A nanobody against a bacterial methylated-DNA--[protein]-cysteine S-methyltransferase

An aspartate stood out at this site, a negative charge in a short loop of serines and glycine, near a hydrophobic patch. The target was a bacterial DNA repair protein, methylated-DNA--[protein]-cysteine S-methyltransferase, and the binder was a nanobody. No design was made or tested, so all structures and binding effects are predictions.

Target sequence: MKKYPPFYQKAWKACMTIPPGQTRSYKWLAARAGNPKAARAAAIAMKNNPFAPLVPCHRVIRSDGSLGGYSGPGGIKRKMRLLRKESQRKKSNQ

Starting nanobody: EVQLVESGGGLVQAGGSLGLSCSASGLNLGIYVTGWYRQAPGKQREFVARINGDGDTKYADTVKGRFTISRDNAKNTVYLQMNSLKPEDTAVYYCSSGLRGYKEYWGQGTLVTVSS

Numbering is sequential along each chain, without an antibody scheme. Each mutant was built on and compared with the parent, the best design up to that point.

Carrying I31N and D54N, the binder was predicted to be weaker than the parent. In CDR1, Ile31 had rested against the target's Gly21, Gln22, Thr23, Glu86 and Ser87. In CDR2, Asp54 had hydrogen-bonded to target Ser25 beside Arg24. The swaps removed hydrophobic surface and a charge, but the mutant could not be placed reliably, and neither can be singled out.

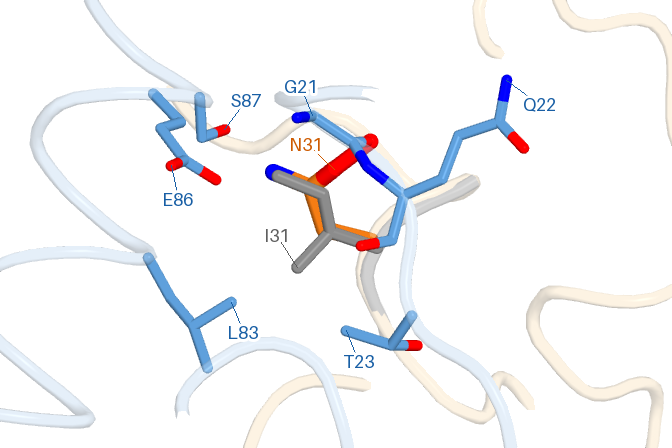
I31N near target Gly21, Gln22, Thr23 and Ser87, with the old side chain gray, the new one orange and target residues blue. In every panel, a dashed line is a polar contact in that particular model; the discussion ignores those that don't recur across predictions.

The N52V and R100T mutant showed poorer predicted binding. Asn52 in CDR2 had hydrogen-bonded to the backbone of target Ser63, which valine's side chain cannot do. Arg100 in CDR3 had paired backbones with target Gly65 and touched Ser66. No dependable pose emerged to show which swap mattered.

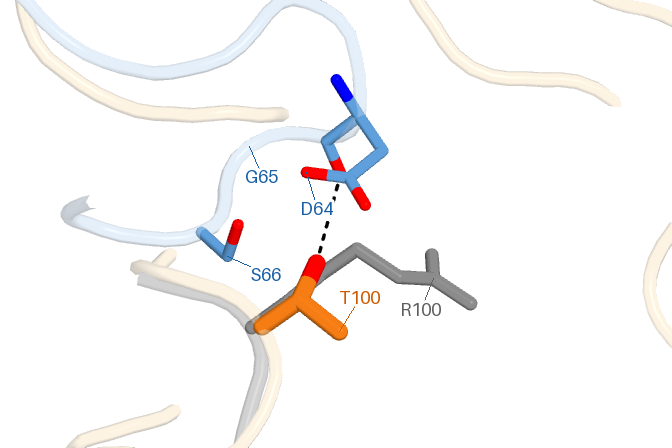
R100T beside target Asp64, Gly65 and Ser66.

Scoring R50K with L99I suggested essentially unchanged binding. Lys50 in CDR2 gave up arginine's contact with target Asp64, while Ile99 in CDR3 lay against target Leu67 as leucine had. Binder Arg100 also lost its backbone bond to target Gly65. These conservative swaps seemed tolerable, and the parent was kept.

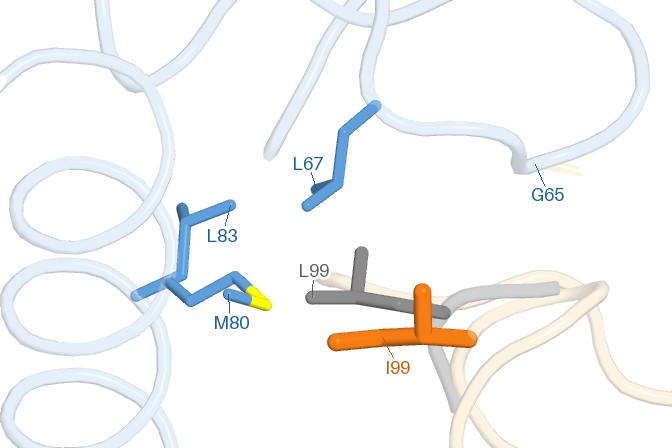
L99I near target Gly65, Leu67, Met80 and Leu83.

With G30N, predicted binding stayed put. Gly30 in CDR1 had only grazed the target, whereas asparagine leaned on target Gln22 and paired backbones with Thr23. The added contacts brought no clear benefit, and the swap was dropped.

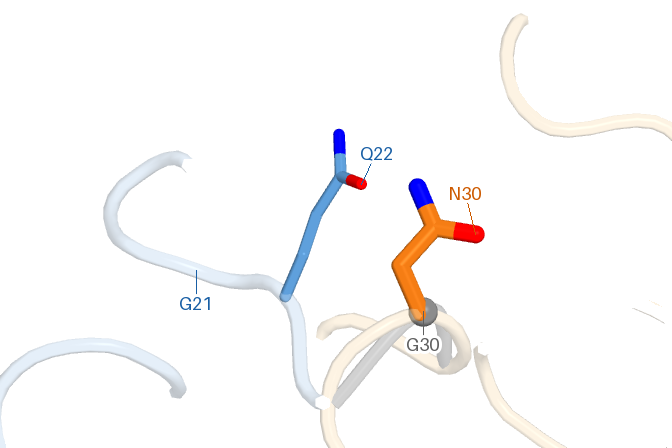
G30N beside target Gly21 and Gln22.

Carrying G53Y and D54E, the binder was modelled as weaker. The backbone of Gly53 in CDR2 had hydrogen-bonded to target Arg24, and Asp54 had fitted against target Arg24, Ser25 and Trp28. Larger side chains may have crowded this turn, although the mutant's placement was too uncertain to tell.

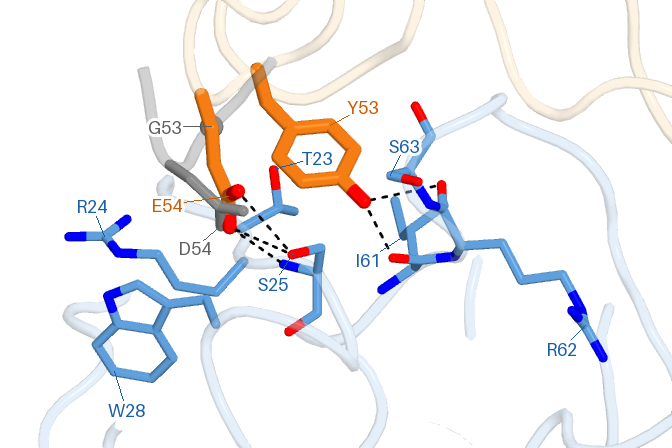
G53Y and D54E near target Arg24, Ser25 and Trp28.

The N28Y and I31D mutant showed poorer computed binding, with no trustworthy pose. Asn28 in CDR1 had hydrogen-bonded to the backbones of target Gly21 and Ser87. Tyrosine might have been too bulky there, or Asp31 might have been repelled by target Glu86, which isoleucine had touched.

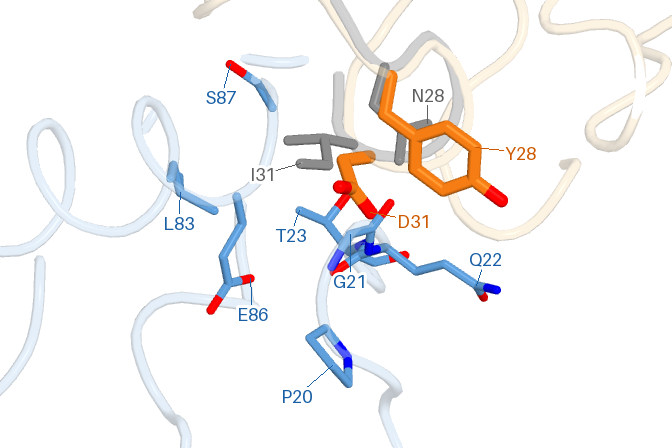
N28Y and I31D laid onto the parent's pose, near target Gly21, Thr23, Glu86 and Ser87.

Scoring N52Y with G53N suggested poorer binding. The binder's original residues had hydrogen-bonded to target Ser63 and Arg24, respectively. Both swaps added bulk, perhaps disturbing the CDR2 turn, but no reliable pose was available to confirm it.

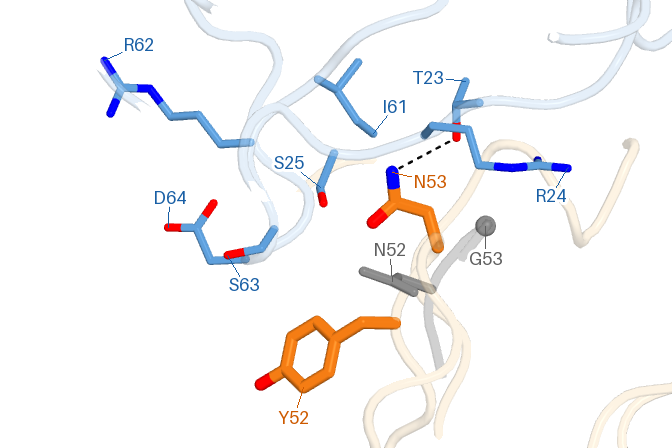
N52Y and G53N near target Arg24, Ser63 and Asp64.

With L27K, predicted binding went up, and this mutant became the parent. Leu27 in CDR1 had hardly reached target Ser87 and Arg89. Lysine settled against Ser87, despite the like charge of target Arg84 nearby, and binder Gly26 gained a backbone bond to target Arg89. Binder Asn28, Val33 and Arg50 each lost contact in places. Lysine may have suited this polar edge, though the contacts explained the gain only partly.

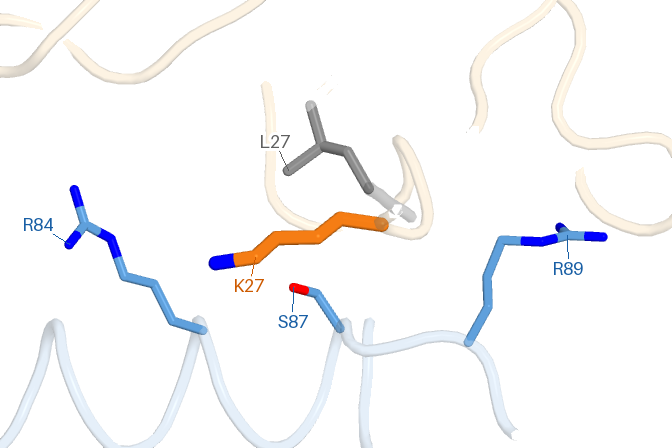
L27K near target Arg84, Ser87 and Arg89.

Carrying G30Y, the binder was expected to be weaker. In this parent, Gly30 had paired backbones with target Thr23. Tyrosine lost that bond and lay on target Gly21 and Gln22, while binder Ile31 slipped off Thr23. Since asparagine had been tolerated, the large ring was the likely difficulty.

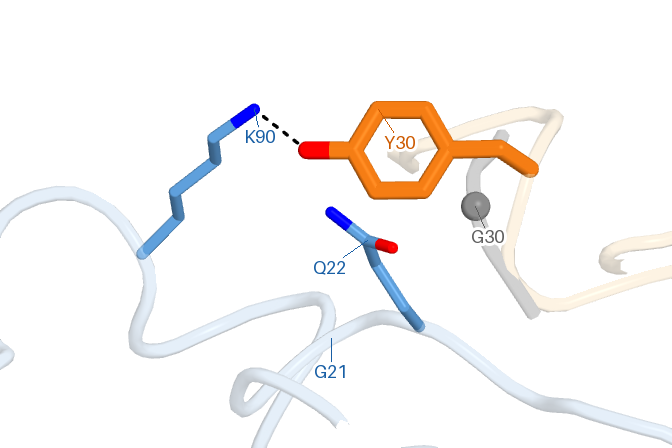
G30Y near target Gly21, Gln22 and Lys90.

The N28Q and L99Y mutant showed poorer predicted binding. Gln28 kept asparagine's contacts with target Ser87. Leu99 had sat on target Gly65 and Met80, whereas tyrosine reached Ile61, Leu67 and Leu83. The binder also lost the bond from Gly26 to target Arg89 and the packing of Ile31 on target Thr23. The ring may have shifted the binder, but neither swap was tried alone.

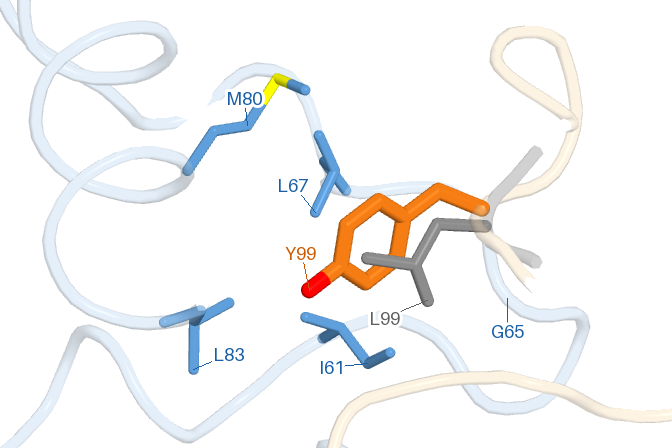
L99Y among target Ile61, Gly65, Leu67, Met80 and Leu83.

Scoring G26S with R100K suggested better binding, and both swaps were carried forward. Ser26 in CDR1 kept the backbone bond to target Arg89. Like arginine in the parent, Lys100 formed a salt bridge with target Asp64 and a backbone bond with Gly65, and it also packed against Gly65. Binder Asn28 gained a hydrogen bond to the backbone of target Glu86. This mutant alone could not assign the credit.

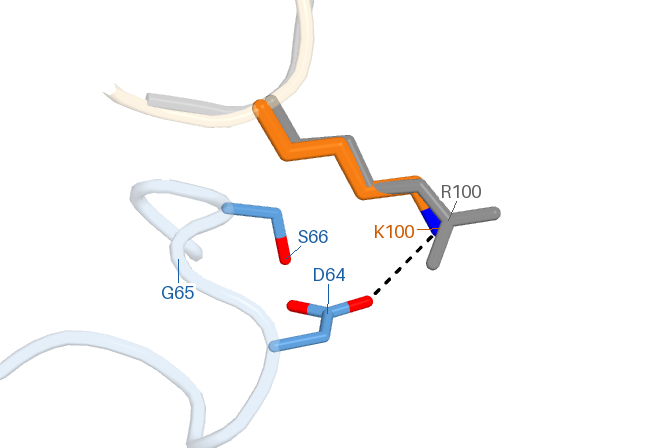
R100K beside target Asp64, Gly65 and Ser66.

With K27L and K100D, predicted binding fell sharply. Leu27 only brushed target Ser87, where lysine had packed, and binder Ser26 lost its bond to target Arg89. Asp100 hydrogen-bonded to the backbones of target Gly65 and Leu67 but forfeited the salt bridge with Asp64. Bringing a negative charge toward that aspartate was plausibly costly.

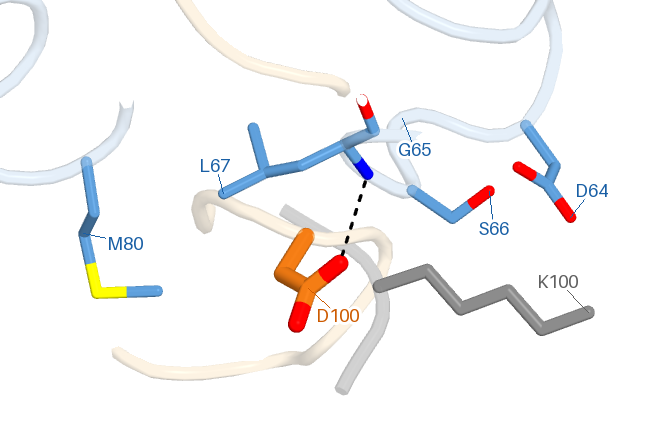
K100D near target Asp64, Gly65, Ser66 and Leu67.

Carrying K27L alone, the binder was predicted to be weaker. Leucine touched target Ser87 as lysine had, so local contacts did not explain the loss. Farther away, binder Ile31 left target Thr23, and binder Leu99 moved from target Gly65 and Met80 to Leu67. The drop was smaller than with both swaps, implicating Asp100 in the additional damage.

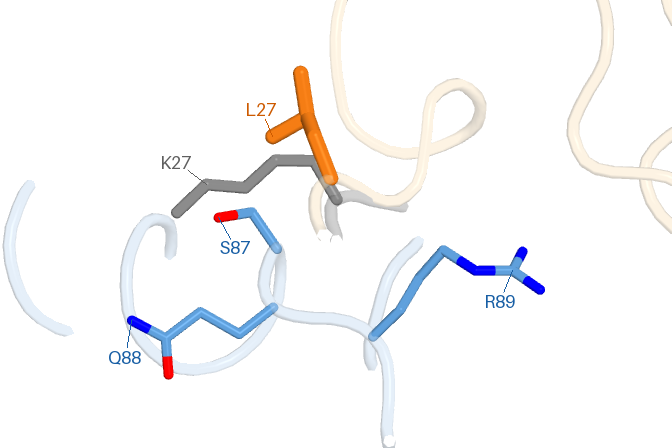
K27L near target Ser87, Gln88 and Arg89.

The D54S and Y105F mutant showed better predicted binding and became the parent. Ser54 kept aspartate's hydrogen bonds to target Ser25 and its contact with Trp28, though not with Arg24, so a negative charge seemed unnecessary. Position 105 in CDR3 had no lasting target contact either way. The binder's framework residue Asn73 gained a hydrogen bond to target Gln22. Serine was the more direct candidate for the gain, but the swaps were never separated.

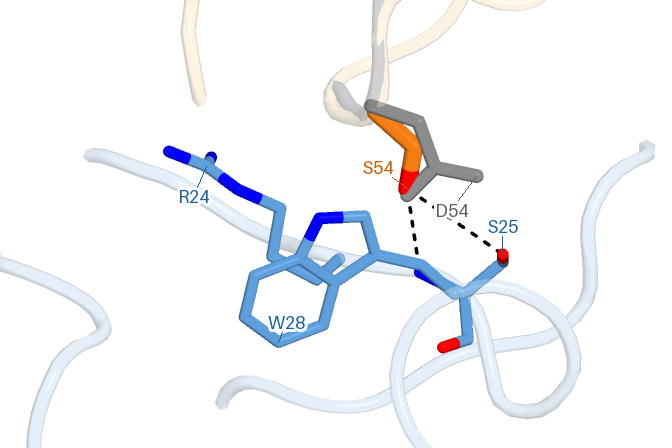
D54S beside target Arg24, Ser25 and Trp28.

Scoring L99P suggested far poorer binding, and no credible pose was found. Leu99 had covered target Gly65 and Met80. Proline is shorter and constrains the backbone, so it may have both lost that packing and distorted CDR3 beside Lys100.

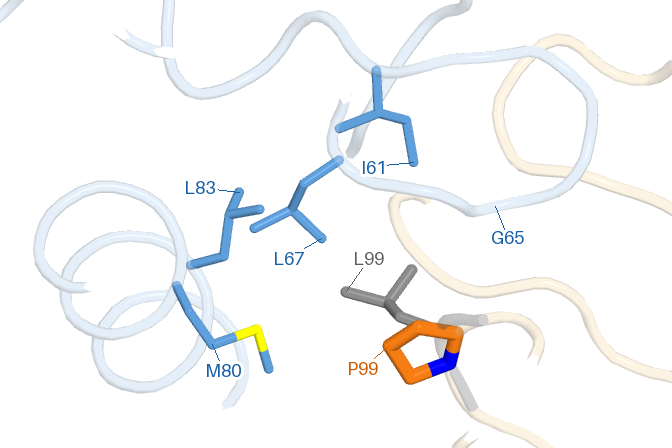
L99P laid onto the parent's pose, near target Gly65, Leu67, Met80 and Leu83.

With K100R, predicted binding stayed about the same, and lysine was retained. Arginine reproduced the salt bridge to target Asp64 and the contacts with Gly65 and Ser66. Either positive side chain seemed to serve, hinting that the earlier paired gain owed more to G26S.

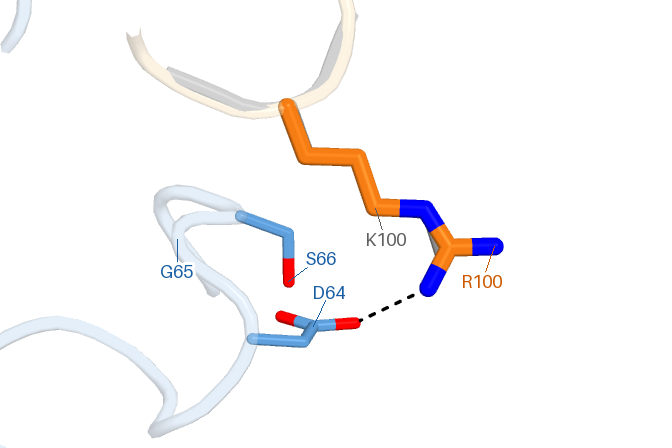
K100R beside target Asp64, Gly65 and Ser66.

The best design carried G26S, L27K, D54S, R100K and Y105F. It was predicted to bind far better than the starting nanobody, with a confidently modelled interface.

Final nanobody: EVQLVESGGGLVQAGGSLGLSCSASSKNLGIYVTGWYRQAPGKQREFVARINGSGDTKYADTVKGRFTISRDNAKNTVYLQMNSLKPEDTAVYYCSSGLKGYKEFWGQGTLVTVSS

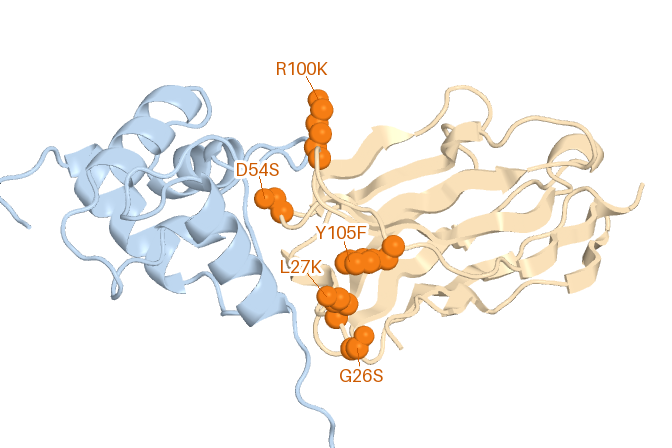
The whole final complex, with the target pale blue, the binder pale orange and side chains that differ from the start as orange spheres.

In CDR3, the predictions favored lysine or arginine at binder position 100, facing target Asp64, and a branched hydrophobic residue at 99, with Tyr102 covering target Leu67 and Met80. In CDR1, they favored Ser26, Lys27, Asn28, Ile31 and Tyr32, with much of the grip coming from backbone hydrogen bonds around target Gly21, Thr23, Ser87 and Arg89. In CDR2, they favored a compact turn of Asn52, Gly53 and Ser54 against target Ser63, Arg24, Ser25 and Trp28. Support for Asn28, Ile31 and that turn came from paired swaps, and Tyr32 and Tyr102 were never varied. The predictions argued against proline at 99, aspartate at 100, tyrosine at 30 and leucine at 27, and more tentatively against added bulk in the CDR2 turn or a polar residue at 31.